Target: a NUDIX hydrolase from Bacillota.

Target sequence: MKKAKLNELKSYIEELKIIKKELLQEDNGFLNIESFRCTLNNGNSMKREKILKGGLNKSACIVMPILDDAKTILVVQPRLSTSEGVSVELPAGYVEQNEKPVTAALRELREETGYVPNKMVYLDKFYQDQACGVSSYNYGFVALNCKKKFNQELDESEYLKYFECDLDDAYELTQLGYINDIQSKYVMMCAKKYLKK

Starting nanobody (VHH), numbered sequentially along the chain: DVQLQESGGGSVQAGGSLTLSCTASGLDYETYITGWYRQAPGKERELIATILPDGSTEYKDSVQGRFIITRDNTGDNTKSTVTLQMNRLKPEDTAVYYCNTFDLDTLEETWGQGTRVTVSS

Predicted structure:
């Protein structure tokens, strides 16, 4: 990117940055919704809502496991927010207190599937859905050379099946609409260069 | 083997600043996640700042806006220095501070020896 275009972008970023937030209202549940009056750096004011997930606005990790025989592992779980009531996704979960994102990714992969890699690749840090007010980040990883070493270990409130499939089939599932979770599709897209010869 | 050399601890009055440094040798910064932990007397160790290979950072709420983690790589790609700039220090920040690295290639974690920080009121 040319320097002049980058400086133009930075100017817009500074102008529209929220510099003050006044909490007006909060609705508590599994998802916390907070309403704020916001003041921009240009002095303008607006009212916006923020969705905090996983209690204290926890970040999440998304991990694409790669097995030695050119397979991956997907998870299937109920999702209230979809019209299908179910979702096919990459293994994922919240980053807990005092836990690095990579440690959360390893833990969630083990708990959901029983698999353990011998190497991790960090892909990206990205917002879950800032346009819809979701304020949590995702951290994307690839887990290489995964081998099954444990049984699946779910909390009593979790209902989840893991599903091994060929890498090519997993990518086809994104085209057929079975995998339509954007976080999973994005991490799969970023992971492509680490899958081949 | 990864070797960590920590420095920069000491005593400071409340409101003051300190800079901690962690020099890691034997690593490629693109394959490491580096973090700072701290442990106050009688408390469990807590993760306060993380820097990822792409330079992305994460902070615990209690230090957000006061602490800044940065990484400076020398011309030698087997050595890096990660810095924790600690501003507007409070007595509650008194702890032993530990540098920590996680090697993405081997999944091995390495801890520094710890550097004491004392903030007097």
């Amino acid at each position: 990117m040319k320097k002049a275009k980058l400086n133009e972008l930075k100017s817009y970023i500074e102008e529209l940055k929220i510099i003050k937030k006044e909490l007006l209202q909060e609705d508590n549940g599994f998802l916390n919704i907070e309403s704020f009056r916001c003041t921009l750096n240009n002095g303008n004011s607006m009212k916006r809502e923020k969705i905090l997930k996983g209690g204290l606005n926890k970040s999440a990790c998304i991990v694409m496991p790669i097995l030695d025989d050119a397979k991956t592992i997907l998870v299937v779980q109920p999702r209230l927010s979809t019209s299908e009531g179910v979702s096919v996704e990459l293994p994922a979960g919240y980053v807990e207190q005092n836990e690095k994102p990579v440690t959360a990714a390893l833990r969630e992969l083990r708990e959901e599937t029983g698999y353990v890699p011998n190497k991790m690749v960090y892909l990206d840090k990205f917002y879950q859905d800032q346009a819809c007010g979701v304020s949590s980040y995702n951290y994307g990883f690839v887990a290489l050379n995964c081998k099954k070493k444990f049984n699946q270990e779910l909390d009593e409130s979790e209902y989840l099946k893991y599903f091994e499939c060929d890498l090519d089939d997993a990518y086809e599932l994104t085209q057929l609409g079975y995998i339509n979770d954007i976080q999973s599709k994005y991490v799969m897209m970023c992971a492509k260069k680490y899958l081949k010869k | 083997d990864v070797q960590l050399q920590e420095s920069g601890g000491g005593s400071v009055q409340a409101g003051g600043s300190l800079t901690l440094s962690c020099t890691a040798s034997g690593l490629d910064y693109e394959t490491y996640i580096t973090g700072w932990y701290r442990q106050a007397p009688g408390k469990e160790r807590e993760l306060i700042a993380t820097i990822l290979p792409d330079g992305s950072t994460e902070y615990k709420d209690s230090v957000q806006g006061r602490f800044i983690i940065t990484r400076d790589n020398t011309g030698d790609n087997t050595k890096s220095t990660v810095t924790l700039q600690m501003n507007r220090l409070k007595p509650e920040d008194t702890a032993v501070y530990y540098c920590n690295t996680f090697d993405l290639d081997t999944l091995e974690e390495t801890w520094g020896q710890g550097t004491r920080v004392t903030v007097s009121s």

Every structure and outcome described here was predicted by computer, and none was tested by experiment.

The first mutant combined Thr50Pro and Ser56Glu in the binder's CDR2 and was predicted to be strongly deleterious. Thr50 had made no consistent contact, while Ser56 had rested against target Lys125. The mutant could not be placed reliably on the target, so there were no new contacts to read. Proline may have distorted the backbone at the base of CDR2, but its effect could not be separated from that of the glutamate. The starting design remained the incumbent.

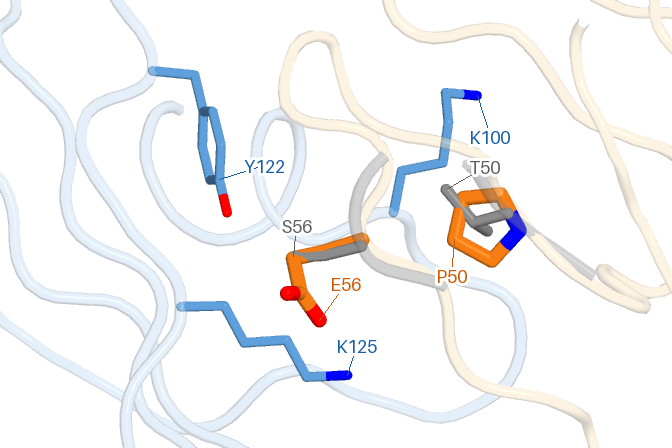
Thr50Pro and Ser56Glu laid onto the earlier pose near target Lys100, Tyr122 and Lys125, with old side chains in gray, new ones in orange and target residues in blue. Only one of the repeated predictions is pictured each time, with dashes for its possible hydrogen bonds; the description keeps to bonds found in a majority of the models.

With Phe102Glu and Asp105Tyr, both in CDR3, predicted affinity decreased sharply. Binder Phe102 had lain against target Lys100, Val102 and Leu106, and binder Asp105 had formed a salt bridge with target Lys119. No trustworthy binding mode emerged. Putting a carboxylate on a largely nonpolar patch and removing one from beside a lysine were both plausible costs, and the pair was dropped.

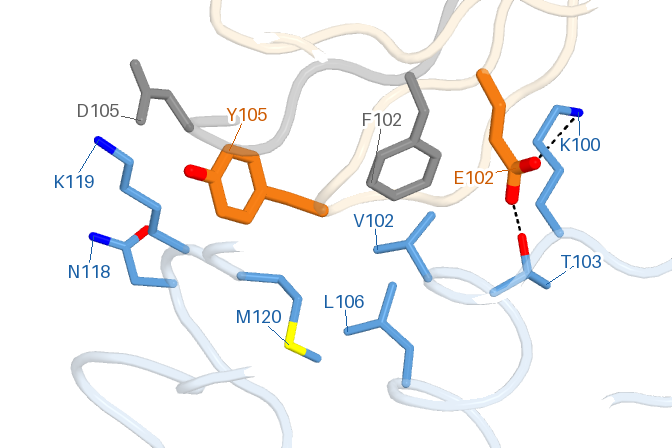
Phe102Glu and Asp105Tyr, with target Lys100, Val102, Leu106 and Lys119.

The CDR3 swap Glu109Asp was predicted to be neutral. Although shorter by one methylene, the aspartate kept the salt bridge to target Lys100, which suggested that either acid could reach it. Binder Phe102 lost its contact with target Leu106 at no evident net cost. The incumbent kept Glu109.

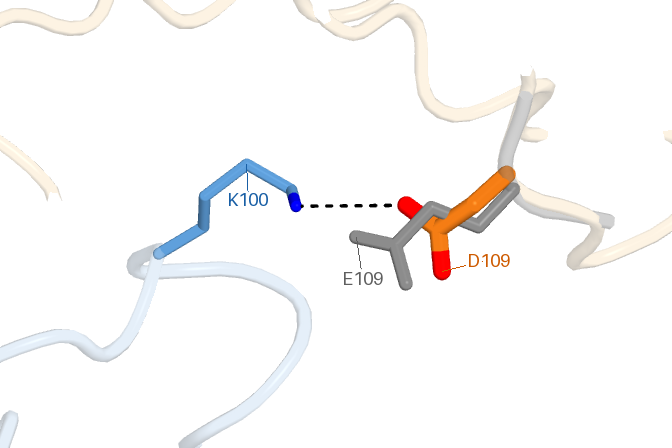
Glu109Asp beside target Lys100.

Glu58Leu in CDR2, paired with Thr106Pro in CDR3, was far inferior by the score. Binder Glu58 had made a salt bridge to target Lys125 and a hydrogen bond to target Tyr139, neither of which a leucine side chain can form. Binder Thr106 had only grazed target Asn118, though proline there could have reshaped the loop. The mutant's placement was too uncertain to distinguish these explanations, and neither swap was kept.

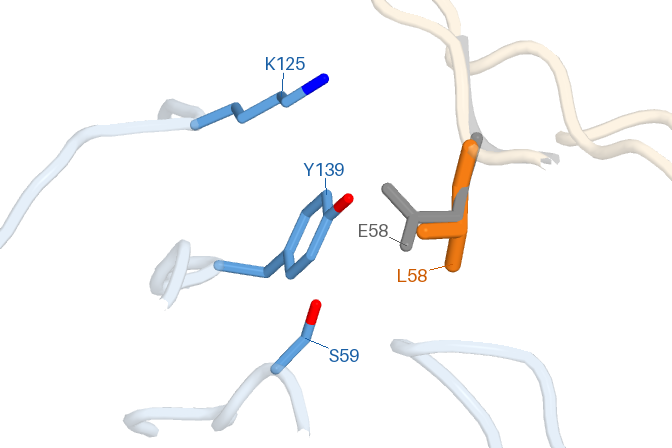
Glu58Leu, with target Lys125 and Tyr139.

Thr31Asn and Ile33Phe, made together in CDR1, were predicted to boost binding. Position 31 had no persistent contact with either side chain. Binder Ile33 had touched only target Val102, whereas Phe33 also reached target Pro101, Tyr122 and Phe141. The larger ring appeared to fill this hydrophobic, partly aromatic surface better, although it was not tested apart from Asn31. The gain came despite the loss of hydrogen bonds from binder Asp54 to target Tyr122 and from the backbone of binder Thr57 to target Lys125. The double mutant became the incumbent.

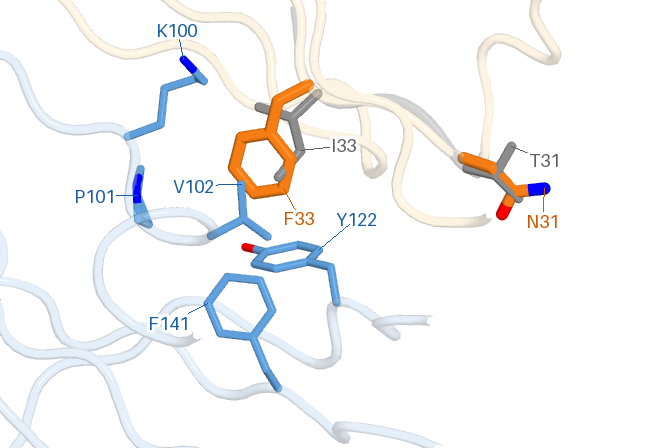
Thr31Asn and Ile33Phe, with target Pro101, Val102, Tyr122 and Phe141.

On that background, Thr50Leu was computed to be favorable. Where threonine had made no lasting contact, leucine extended from CDR2 to lie against target Lys100. Lysine carries a long hydrocarbon stem beneath its charge, and a nonpolar neighbor could plausibly cover that stem while leaving the amine to its polar partners. Leu50 was carried forward.

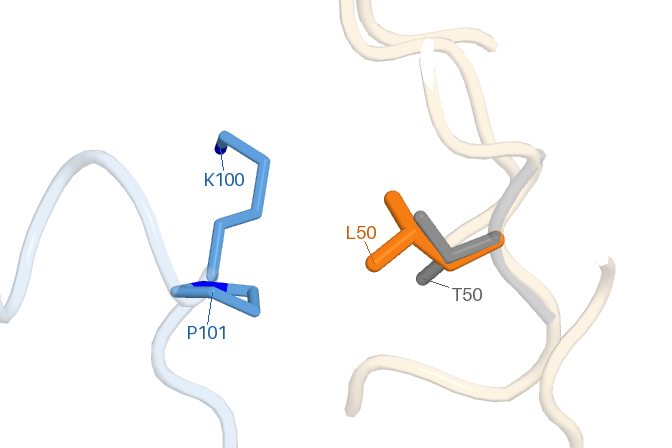
Thr50Leu next to target Lys100 and Pro101.

The mutant bearing Phe33Val and Leu52Ile was predicted to diminish binding. Binder Val33 gave up the ring's contacts with target Pro101, Val102, Tyr122 and Phe141, and merely brushed target Lys100. In CDR2, Leu52 had met target Tyr122, Lys125 and Tyr139, but Ile52 retained only Tyr122. The nanobody also shifted on the target, and its framework Lys60 lost a hydrogen bond to target Asn98. The two beta-branched residues seemed to cover this surface less well, and the incumbent stood.

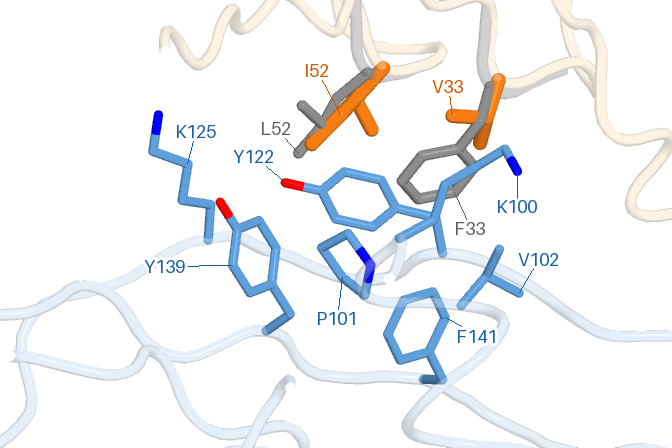
Phe33Val and Leu52Ile, with target Lys100, Pro101, Val102, Tyr122, Lys125, Tyr139 and Phe141.

Pro53Tyr with Phe102Leu was computed to be highly unfavorable. Pro53 in CDR2 had sat against target Tyr122, and Phe102 in CDR3 against target Lys100, Val102 and Leu106. No dependable complex was obtained. Leucine preserved hydrophobicity at binder position 102, so the cost may have come from losing the flat ring, from replacing a loop-stiffening proline with a bulky residue, or from both. The mutant was set aside.

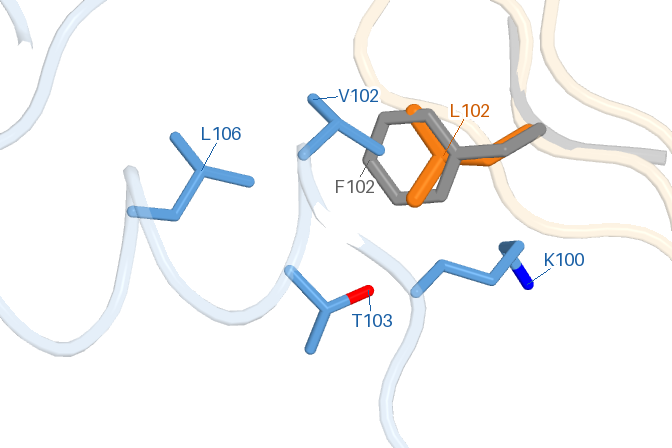
Phe102Leu, with target Lys100, Val102 and Leu106.

Phe33Tyr and Phe102Tyr added a hydroxyl to each ring, and predicted affinity decreased greatly. Binder Tyr102 kept the same partners as the phenylalanine. Binder Tyr33 still met target Pro101, Val102 and Phe141 but exchanged target Tyr122 for Lys100. Elsewhere, binder Asn31 gained a hydrogen bond to the backbone of target Met120, binder Leu107 reached target Leu106, and binder Lys60 lost its bond to target Asn98. These mixed changes did not explain so large a drop. One possibility was that a hydroxyl had been shielded from water without finding a partner. Both phenylalanines stayed.

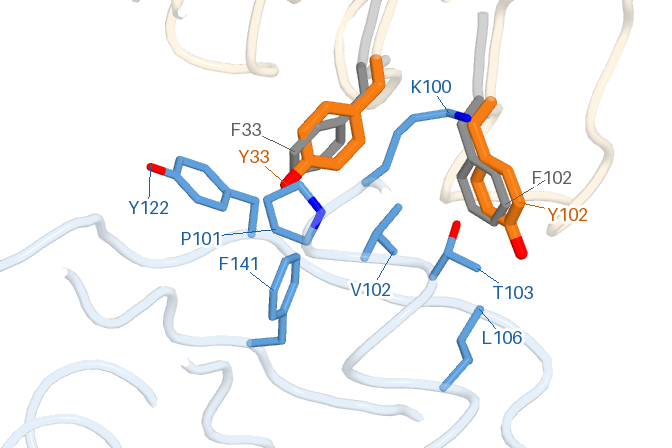
Phe33Tyr and Phe102Tyr, with target Lys100, Pro101, Val102, Leu106, Tyr122 and Phe141.

Asp54Gly plus Asp105Tyr was inferior to the incumbent by the score. Binder Tyr105 lay along target Lys119 but could not replace the aspartate's salt bridge. In CDR2, Gly54 removed a negative charge from near target Asp124, yet also gave up most of the contact with target Tyr122. Any relief from repulsion was apparently outweighed, and the swaps were discarded.

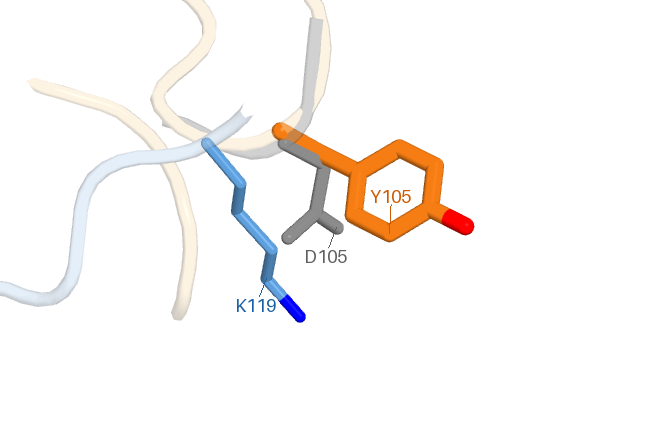
Asp105Tyr beside target Lys119.

Asp105Glu alone left predicted affinity essentially unchanged. The glutamate preserved the salt bridge to target Lys119 and added some packing against it. As at binder position 109, the length of the acid seemed to matter little while the charges remained paired. The incumbent retained Asp105.

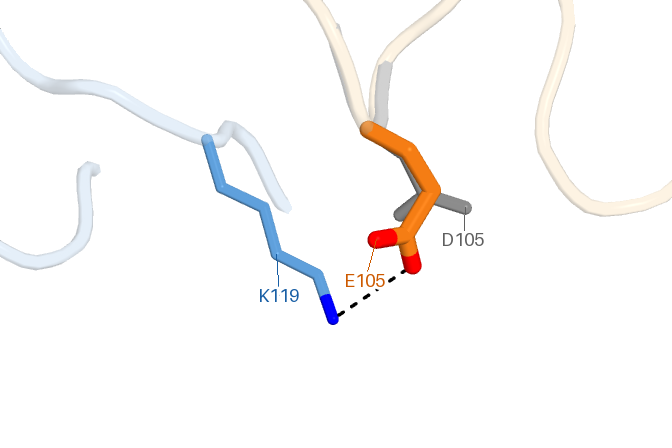
Asp105Glu beside target Lys119.

The combination of Asp54Tyr and Asp105Thr was predicted to be deleterious. Binder Tyr54 maintained contact with target Tyr122 while removing the like charge near target Asp124. Binder Thr105 only skimmed target Asn118 and Lys119, and the salt bridge was gone. Every mutant lacking an acid at position 105 had fared poorly, which pointed to that ion pair, although each had also carried a second swap. The incumbent was unchanged.

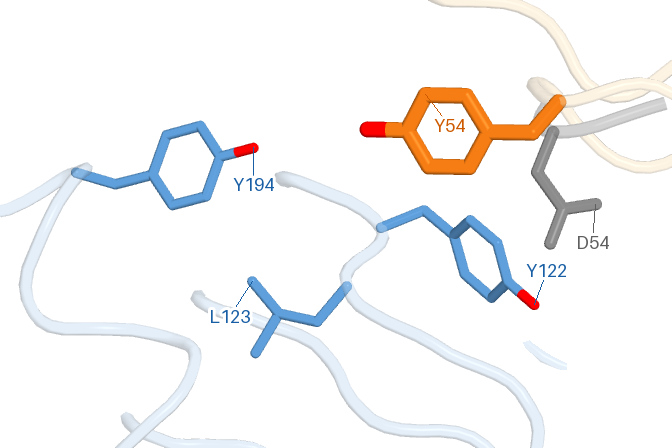
Asp54Tyr, with target Tyr122, Leu123 and Tyr194.

Leu52Phe together with Glu109Asp was predicted to be beneficial. Binder Phe52 kept the leucine's contacts with target Tyr122 and Tyr139, left target Lys125, and reached target Pro101, which binder Phe33 no longer touched. Binder Asp109 held the salt bridge to target Lys100, and binder Asp105 gained packing against target Lys119. Because Glu109Asp alone had been neutral on an earlier background, the new ring was the likelier source of the gain, perhaps through a closer fit among the tyrosines and proline. Both swaps entered the incumbent.

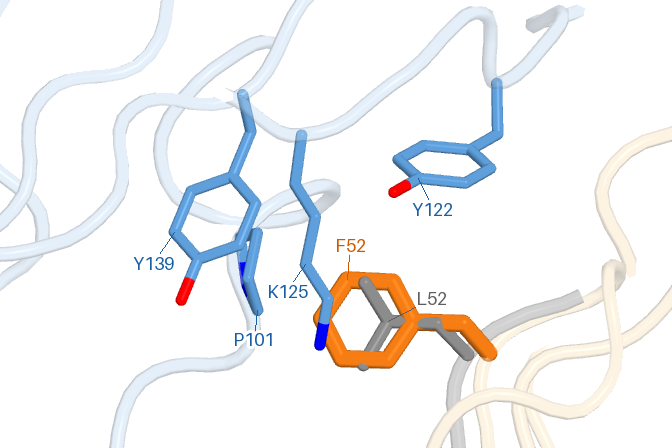
Leu52Phe, with target Pro101, Tyr122, Lys125 and Tyr139.

Phe52Glu and Pro53Val, neighbors in CDR2, were predicted to diminish binding severely. Binder Glu52 lost target Pro101 and made only glancing contact with target Tyr122, Lys125 and Tyr139, forming no salt bridge to the lysine. Binder Val53 still met target Tyr122, as proline had. Binder Phe33 regained target Pro101, but packing was lost between binder Glu58 and target Tyr139, and between binder Asp105 and target Lys119. A charged group probably suited the aromatic patch poorly, though losing the proline may also have contributed. Neither swap was adopted.

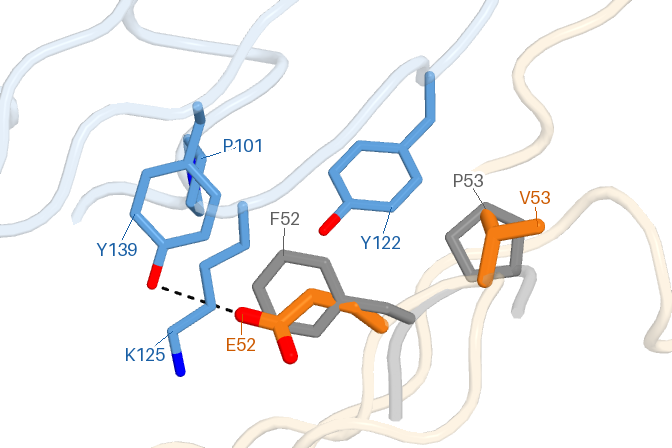
Phe52Glu and Pro53Val, with target Pro101, Tyr122, Lys125 and Tyr139.

Asn100Lys in CDR3 was computed to be very unfavorable. The binder's asparagine had hydrogen-bonded to target Lys100, and the swap replaced that partner with a nearby positive charge. The binder's framework was affected too: Tyr37 lost its hydrogen bond to target Lys100, Leu47 lost its packing against the same residue, and Lys60 lost its bond to target Asn98. Repulsion and added bulk had probably disrupted the site around the target lysine. Asn100 was retained.

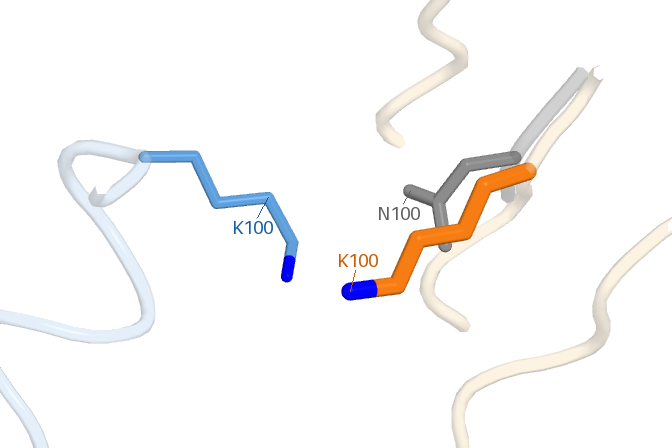
Binder Asn100Lys beside target Lys100.

The best design carried Thr31Asn, Ile33Phe, Thr50Leu, Leu52Phe and Glu109Asp. It was far superior to the starting nanobody by the score, and its interface was predicted with confidence.

Final sequence: DVQLQESGGGSVQAGGSLTLSCTASGLDYENYFTGWYRQAPGKERELIALIFPDGSTEYKDSVQGRFIITRDNTGDNTKSTVTLQMNRLKPEDTAVYYCNTFDLDTLEDTWGQGTRVTVSS

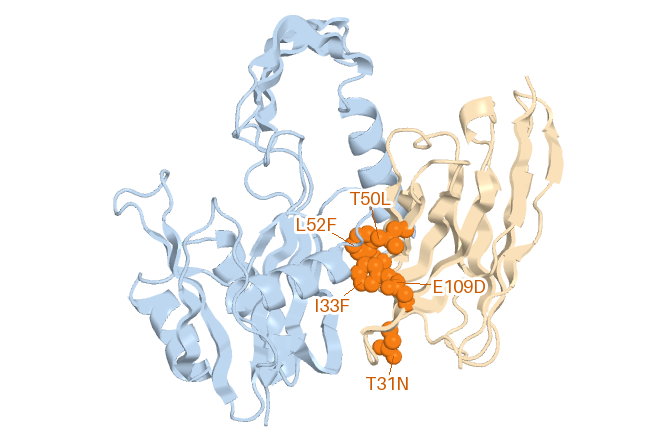
The whole final complex, with the target in pale blue, the binder in pale orange and the side chains that differ from the start as orange spheres.

Overall, the predictions favored a binder that surrounded target Lys100 with complementary groups. Binder Tyr37 and Asn100 supplied hydrogen bonds, either acid at position 109 supplied a salt bridge, and Leu47, Leu50 and Phe102 gave nonpolar cover. They also favored phenylalanines at binder positions 33 and 52, which together spanned target Pro101, Val102, Tyr122, Tyr139 and Phe141, with binder Pro53 alongside. The preferred designs paired binder Glu58 with target Lys125, and aspartate or glutamate at binder position 105 with target Lys119. Binder Leu104 made a backbone hydrogen bond with target Met120, and binder Leu107 lay along target Pro117 to Met120, but neither leucine was varied.

The clearest thing to avoid, because a single swap isolated it, was lysine at binder position 100. On the less direct evidence of paired swaps, the predictions also disfavored acids at binder positions 52 and 102, tyrosines or smaller aliphatic residues in place of Phe33 and Phe102, loss of the acids at 58 and 105, new prolines at 50 and 106, and replacement of Pro53.